Side-chain replacements in a minibinder against a Domibacillus single-stranded DNA-binding protein

The target was the single-stranded DNA-binding protein of Domibacillus, from a family that coats exposed DNA during replication and repair.

Target sequence: MINQVTLVGRLTKHPEVKHTADGTPLLQTTIAVSRPYRNAKGETDTDFIYCSVWGRLAETAAKYSEKGSLVAVLGMIQTRNYKDSNGKTVYVTEVLVQTIRFLSKKHQETETKEVPEFIQTVPLI

Starting minibinder, 84 residues: GDEEFPEALARMLEELERLLEELGGEIEAVELKQLSDGSTRITVVFNLNGRPVAFTFEARNARQLRIASEKIKRFIRREYRANQ

Modelled complex:
Amino acid sequence: MINQVTLVGRLTKHPEVKHTADGTPLLQTTIAVSRPYRNAKGETDTDFIYCSVWGRLAETAAKYSEKGSLVAVLGMIQTRNYKDSNGKTVYVTEVLVQTIRFLSKKHQETETKEVPEFIQTVPLI
Amino acid sequence: GDEEFPEALARMLEELERLLEELGGEIEAVELKQLSDGSTRITVVFNLNGRPVAFTFEARNARQLRIASEKIKRFIRREYRANQ
């Protein structure tokens, strides 16, 4: 089975970590992703993609990010559901985040073309 | 003492930012991936003397983060001296 999503965009609000009844950290956020083309009015449309981050990753991501942070997200599409106040099942489609990469605002503003050279790995035993 | 992993990671990254700023560099990207074995894979991409460099390591707790931090700082200082 193949279920993979890669997104680059900006956090739409300051990250807030919530905890489930079991105490598991959960970060629910939306990433604003600009389309690569202009619409008929000459404007760039934005998609708002709902993302969930669980556990330790939620806590670490929230600590290192803020509203407007530029991120790259790798994950998978997942559905979940809940009952609304009328007892109806509501389905939510979201990206379950597996990897998140935070990009420097300074680097982004400078528009560098250089590719990082990966010359060192620091193993921990 | 017994700092939690998210706080320890934030502190490590702040320390690296300060060191790099002193040496004319900066962190360009930080990548976090939670692994199935409970560890977190961390990649720090930084600029040193105009050259991008990346470190990838895995850590499960604050102590492992501190060990990685010292190794990364030592590497940064060594690379700075070698390019002076």

The site comprised a target helix bearing Arg56, Thr60, Lys63 and Tyr64, a strand around Arg101 and Phe102 leading to Lys106, and the C-terminal tail. The starting binder met these mainly with helix 1, strand 1 and strand 3, respectively. All structures and outcomes described here were computed from models of the interface, not measured. Each mutant was made from, and compared with, the best design so far, called the incumbent.

1. Phe5→Trp + Glu17→Trp + Gln64→Gly sent computed binding sharply down. Binder Phe5 had rested against target Arg56 and Thr60, whereas the other two residues had only grazed the target. The mutant could not be placed reliably, so crowding by the tryptophans and a loosening of helix 2 by glycine both remained conjecture.

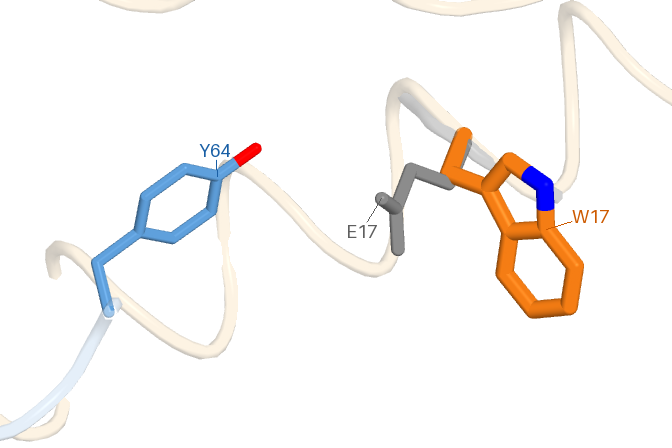
Glu17→Trp beside target Tyr64, overlaid on the earlier pose, with the old side chain gray, the new one orange and the target blue. In every panel, a dashed line is a polar contact in that particular model; a bond that most other predictions lack is treated as absent in the text.

2. With Glu31→Asp + Arg60→Glu, computed binding went down. Binder Glu31 had lain against target Thr99 and Arg101, and the backbone of binder Arg60 had hydrogen-bonded to target Arg56. No dependable model of the complex emerged, but the shorter aspartate may have reached its neighbours less well.

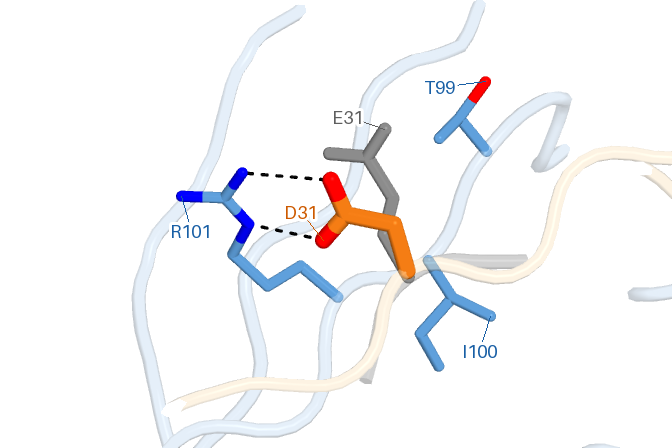
Glu31→Asp beside target Thr99, Ile100 and Arg101.

3. Leu9→Gln + Phe55→Asn lowered computed binding greatly. Binder Leu9 had touched target Thr60, and binder Phe55 had covered target Gln120 and Val122. Exchanging both hydrophobic groups for polar amides plausibly cost nonpolar packing, although the mutant's position was too uncertain to show it.

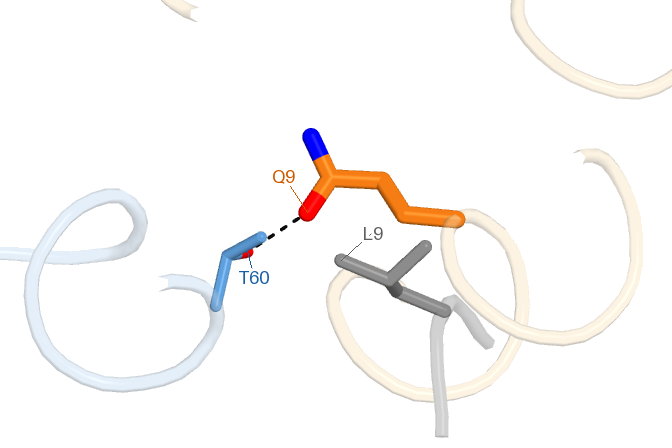
Leu9→Gln next to target Thr60.

4. Val53→Ile + Ile67→Leu left computed binding about level, and the incumbent stayed. Binder position 53 made no lasting target contact with either side chain. Position 67 lost its contact with target Leu124, which suggested that this contact contributed little.

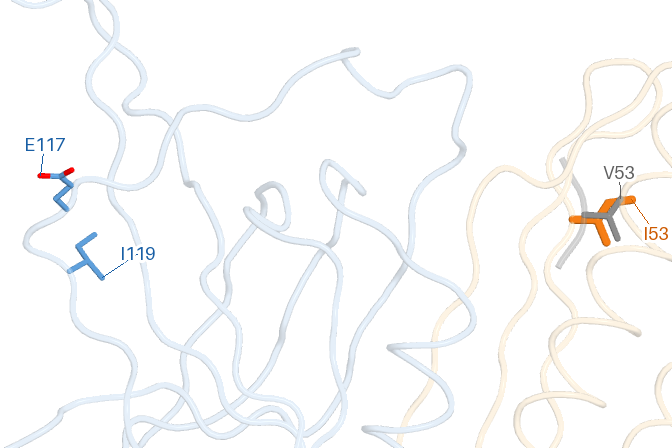
Val53→Ile with target Glu117 and Ile119.

5. After Leu13→Phe + Ala59→Val, computed binding fell steeply. Binder Leu13 had leaned on target Tyr64, while binder Ala59 had just brushed target Arg56 and Leu124. Either larger side chain might have crowded the interface or the binder's own fold; there was no trustworthy pose to tell.

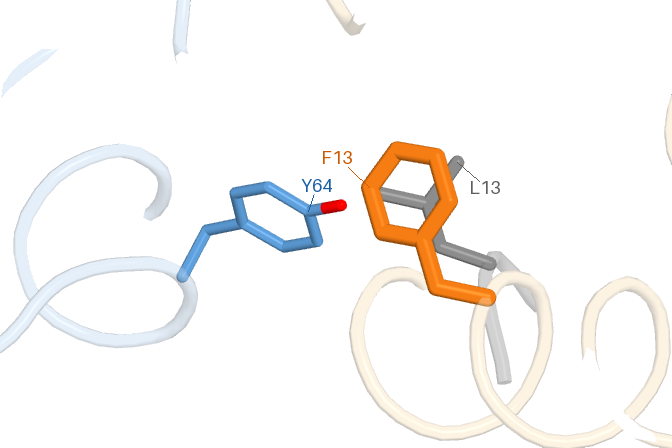
Leu13→Phe beside target Tyr64.

6. Ala10→Val + Glu28→Asp + Gln64→His raised computed binding, and this mutant became the incumbent. Unlike alanine, binder Val10 packed against target Lys63 and Tyr64, and binder Glu17 gained a hydrogen bond to that tyrosine. Binder Asp28 made only light contact where glutamate had paired with the backbone of target Ser104, and binder His64 had no steady partner. The new packing was a plausible source of the gain, though it was not tested alone.

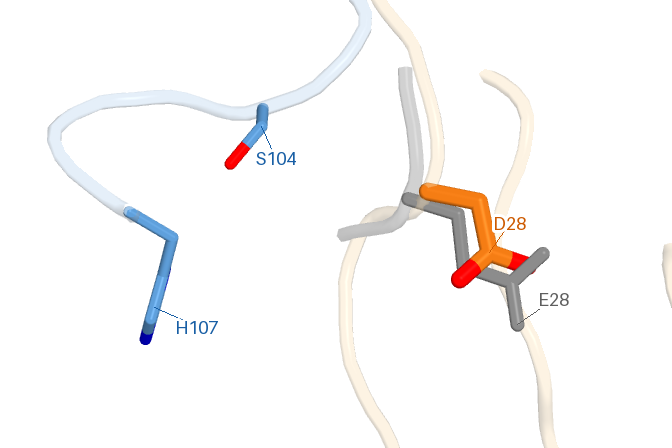
Glu28→Asp near target Ser104 and His107.

7. With Asn47→Arg + Thr56→Gln, computed binding went up, and both replacements were carried forward. Neither old residue had held a steady target contact in the incumbent. The long, positive Arg47 of the binder formed a salt bridge with target Glu114. Binder Gln56 lay against target Phe118, hydrogen-bonded to Gln120 and paired its backbone with Ile119 and Thr121. Either replacement could have helped by engaging the tail.

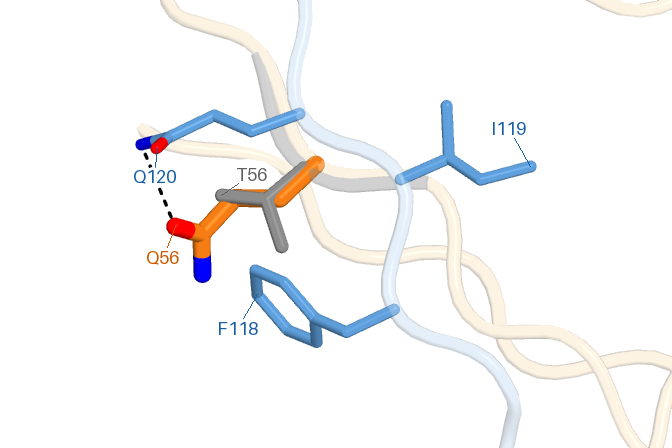
Thr56→Gln with target Phe118, Ile119 and Gln120, the old binder overlaid on the new pose.

8. Phe5→Tyr + Arg47→Val drove computed binding far down. Binder Tyr5 still met target Arg56 and also touched Thr60, but the short, uncharged valine gave up the salt bridge to target Glu114. Binder Glu17 also lost its hydrogen bond to target Tyr64. These losses may have outweighed new backbone pairing between binder Ala54 and the tail.

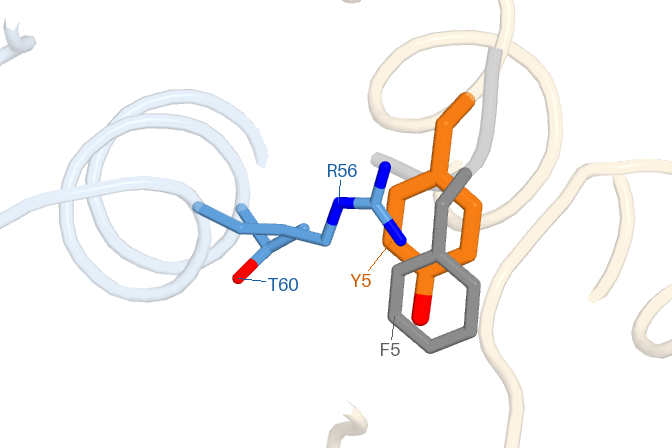
Phe5→Tyr beside target Arg56 and Thr60.

9. Glu7→Met + Glu26→Asp + Lys71→Arg produced a large drop in computed binding. Binder Glu7 and Glu26 had formed salt bridges with target Lys63 and Lys106, respectively, and binder Lys71 had hydrogen-bonded to target Thr121. Removing one charge and shortening the reach of another could have weakened both bridges, but the mutant's placement was unresolved.

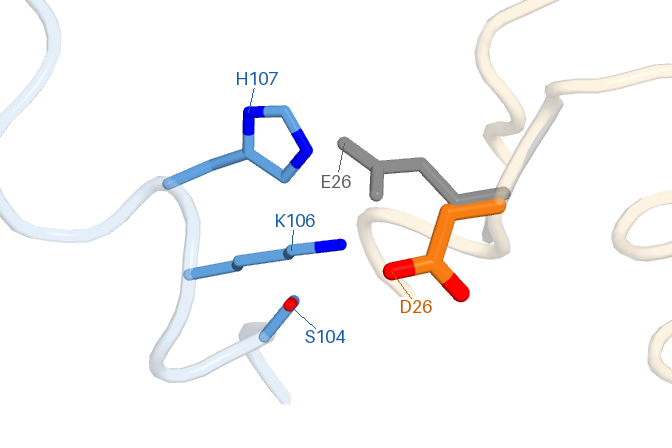
Glu26→Asp overlaid on the earlier pose, near target Ser104, Lys106 and His107.

10. For Pro6→Tyr + Arg47→Asn, computed binding went down sharply. Binder Pro6 had sat against target Glu59 and Lys63, and binder Arg47 had paired with target Glu114. No reliable complex was predicted. Since earlier designs had docked with Asn47, the bulky tyrosine was the likelier cause of that difficulty.

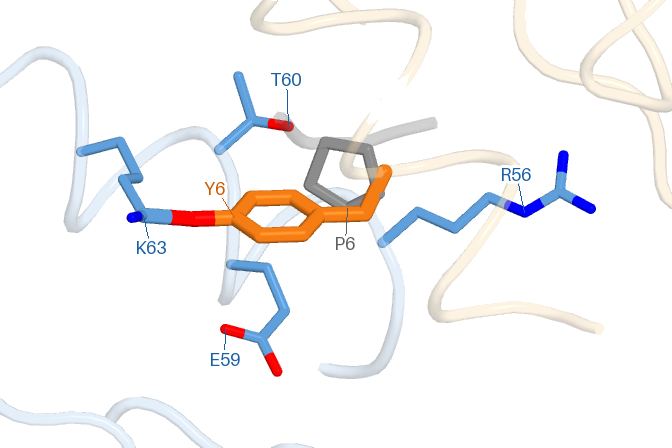
Pro6→Tyr among target Arg56, Glu59, Thr60 and Lys63.

11. Glu17→Thr + Leu32→Ala cut computed binding severely. Binder Leu32 had nestled among target Leu57, Thr60 and Phe102, its backbone paired with Ile100; alanine kept none of this. The binder shifted, and its residue 17 left target Tyr64 for Leu103. The shift was consistent with the loss of a hydrophobic anchor, though threonine may have contributed.

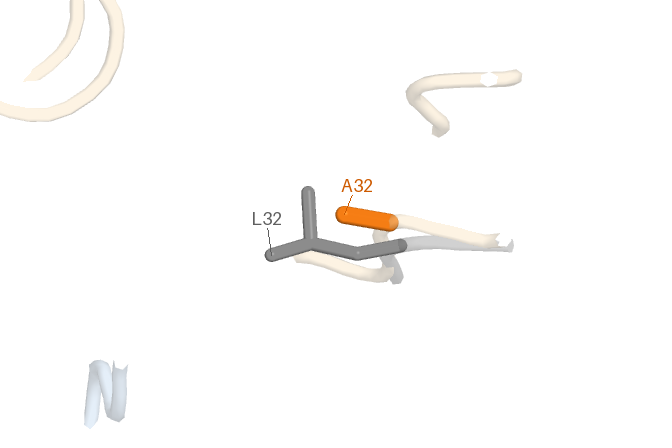
Leu32→Ala, the old binder overlaid on the new pose, with no target residue near enough to draw.

12. Pro6→Ala + Ala29→Ser moved computed binding up, giving a new incumbent. Binder Ala6 added target Thr60 to proline's contacts with Glu59 and Lys63, while serine touched target Arg101 as alanine had. Binder Asp2 now reached target Pro25, Gly55 and Arg56, although binder Glu7 lost its salt bridge. Small, helix-favoring alanine may have let the start of helix 1 settle better, but its share was not isolated.

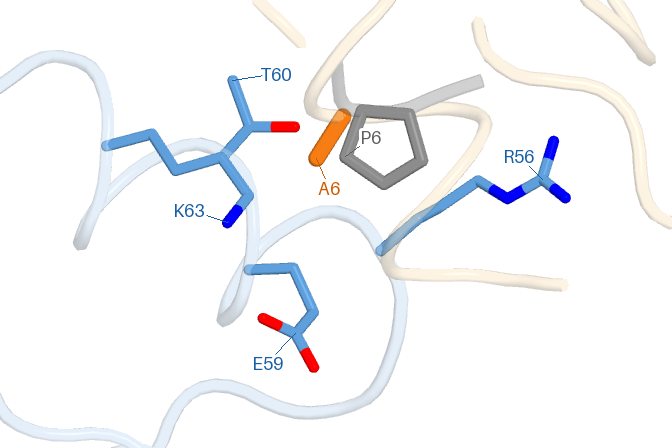
Pro6→Ala among target Arg56, Glu59, Thr60 and Lys63.

13. With Leu9→Phe + Val10→Ile, computed binding fell a long way. Both residues kept the old contacts with the target helix, and phenylalanine added target Tyr64. However, binder Glu17 lost its hydrogen bond to that tyrosine, and binder Glu3 left target Glu59. The extra bulk perhaps disturbed the fit between the helices.

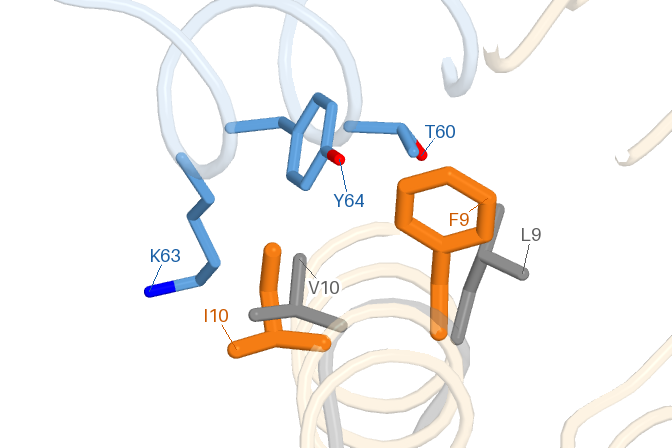
Leu9→Phe + Val10→Ile facing target Thr60, Lys63 and Tyr64.

14. Glu7→Tyr + Ser29→Asn + Glu31→Arg took computed binding steeply down. Binder Glu7 had touched target Lys63, and binder Ser29 and Glu31 had both met target Arg101, the glutamate through a salt bridge. Repulsion between two arginines was a reasonable explanation, but no credible pose was available to check it.

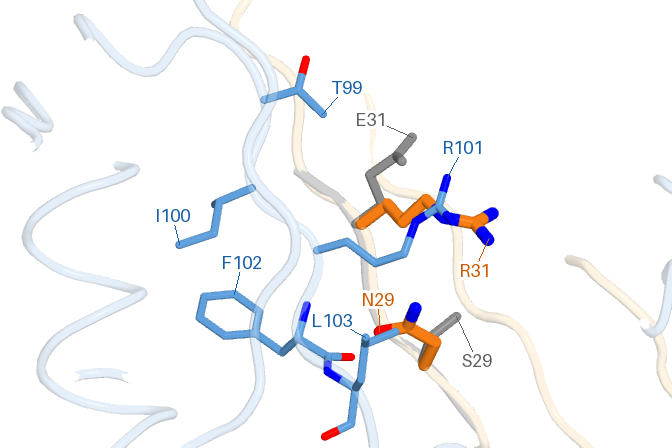
Ser29→Asn + Glu31→Arg overlaid on the earlier pose, along target Thr99 to Leu103.

15. After Phe5→Trp + Leu13→Ala + Pro52→Leu, computed binding was much lower. Binder Trp5 stayed on target Arg56 and hydrogen-bonded to Thr60, while binder Leu52 kept proline's tail contacts and added target Val115. Those gains did not explain the fall. A weaker hold on target Tyr64 might have done so, since alanine offered it less surface and the bond from binder Glu17 disappeared.

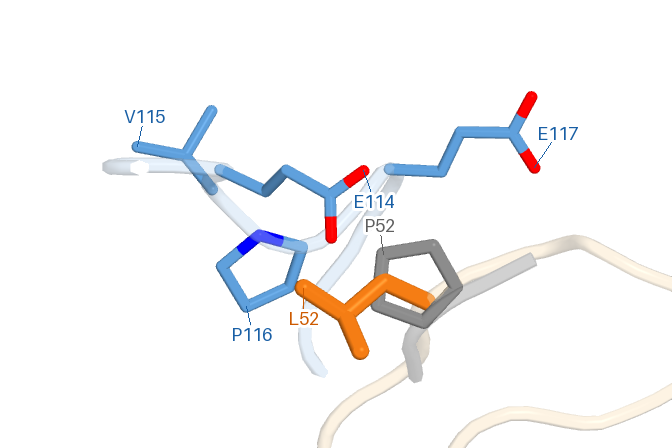
Pro52→Leu beside target Glu114, Val115, Pro116 and Glu117.

16. Val10→Gln + Glu26→Asp brought computed binding down heavily. Binder Gln10 retained target Lys63 but lost Tyr64, and the shorter binder Asp26 no longer formed the salt bridge to target Lys106. Either loss could have accounted for the result.

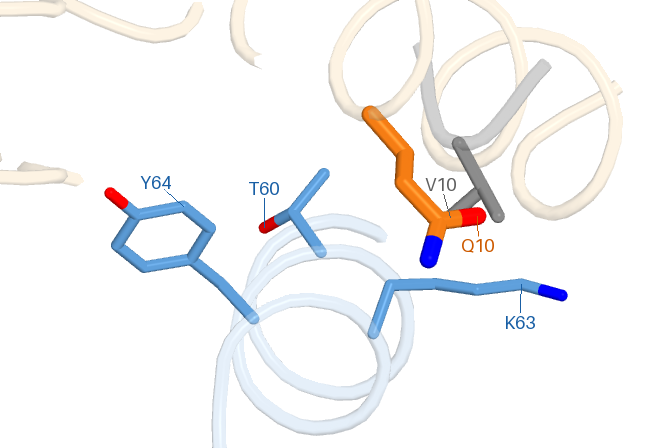
Val10→Gln near target Thr60, Lys63 and Tyr64.

17. With Glu7→Gln + Val45→Met + Lys71→Leu, computed binding was essentially unchanged, so the incumbent was retained. Binder Gln7 lay against target Lys63 as glutamate had, binder position 45 stayed peripheral, and binder Leu71 picked up target Thr121. The charges at positions 7 and 71 appeared dispensable in this setting.

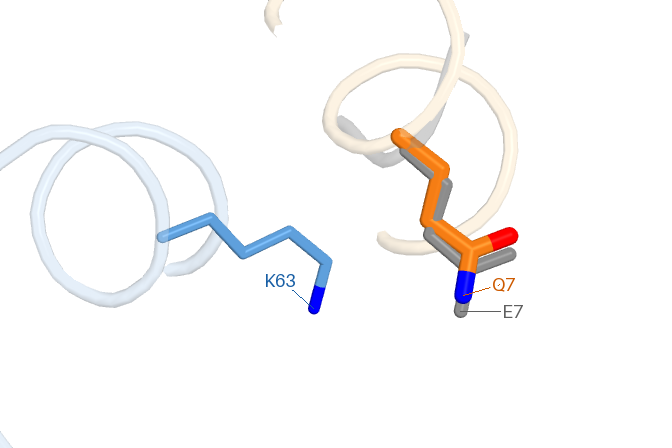
Glu7→Gln next to target Lys63.

18. Phe5→Gln + Lys33→Gln lowered computed binding. Binder Gln5 kept contact with target Arg56 and added a hydrogen bond to it, and binder Gln33 stayed on target Thr99. Binder Gln34, however, lost its packing against target Arg56 and Leu57. The new polar bond may have been a poor substitute for an aromatic face.

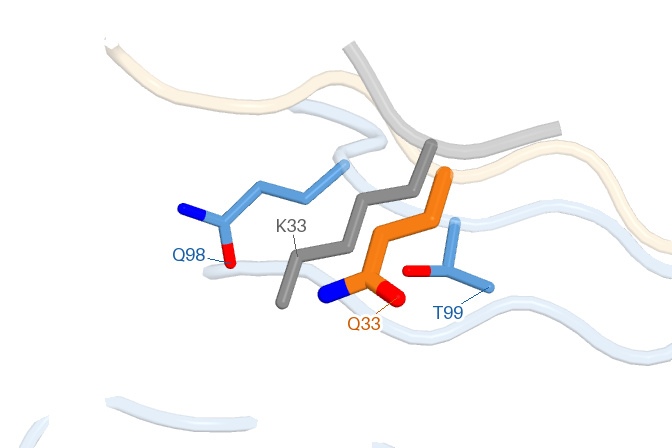
Lys33→Gln beside target Gln98 and Thr99.

The best design overall was mutant 12, which carried Pro6→Ala + Ala10→Val + Glu28→Asp + Ala29→Ser + Asn47→Arg + Thr56→Gln + Gln64→His. Its computed binding was far above that of the start, and its interface was predicted with confidence.

Final sequence: GDEEFAEALVRMLEELERLLEELGGEIDSVELKQLSDGSTRITVVFRLNGRPVAFQFEARNARHLRIASEKIKRFIRREYRANQ

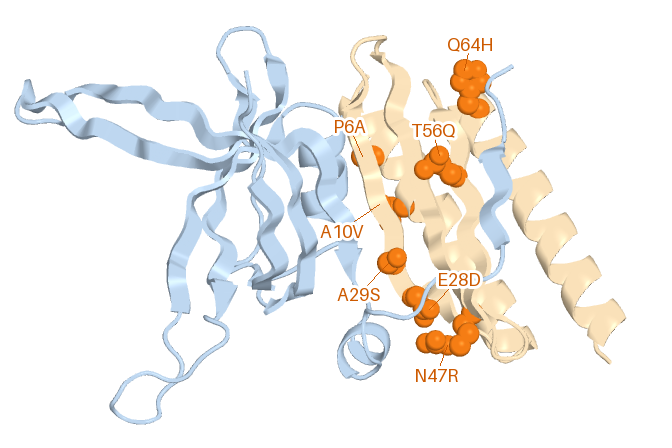
The final complex, with the target pale blue, the binder pale orange and side chains differing from the start as orange spheres.

Against the target helix, the predictions favored a close fit over added bulk: binder Phe5 on target Arg56, a small residue at binder position 6, and the aliphatic Leu9, Val10 and Leu13 along target Thr60, Lys63 and Tyr64. Acidic binder residues bordered this patch, with Asp2 and Glu3 pairing with target Arg56 and Lys63, and binder Glu17 hydrogen-bonding to target Tyr64.

Along the target strand, they favored backbone pairing supported by the binder's hydrophobic Val30 and Leu32, with glutamates at binder positions 26 and 31 reaching target Lys106 and Arg101. At the tail the charges were reversed: binder Arg47 and Arg51 met target Glu114 and Glu117, beside backbone pairing from binder Pro52.

The predictions disfavored mutants that placed larger aromatics on helix 1, made hydrophobic contacts polar, trimmed binder Leu13 or Leu32, or shortened, neutralized or reversed the charged side chains at binder positions 26, 31 and 47. Because every mutant combined replacements, each of these preferences remained an inference.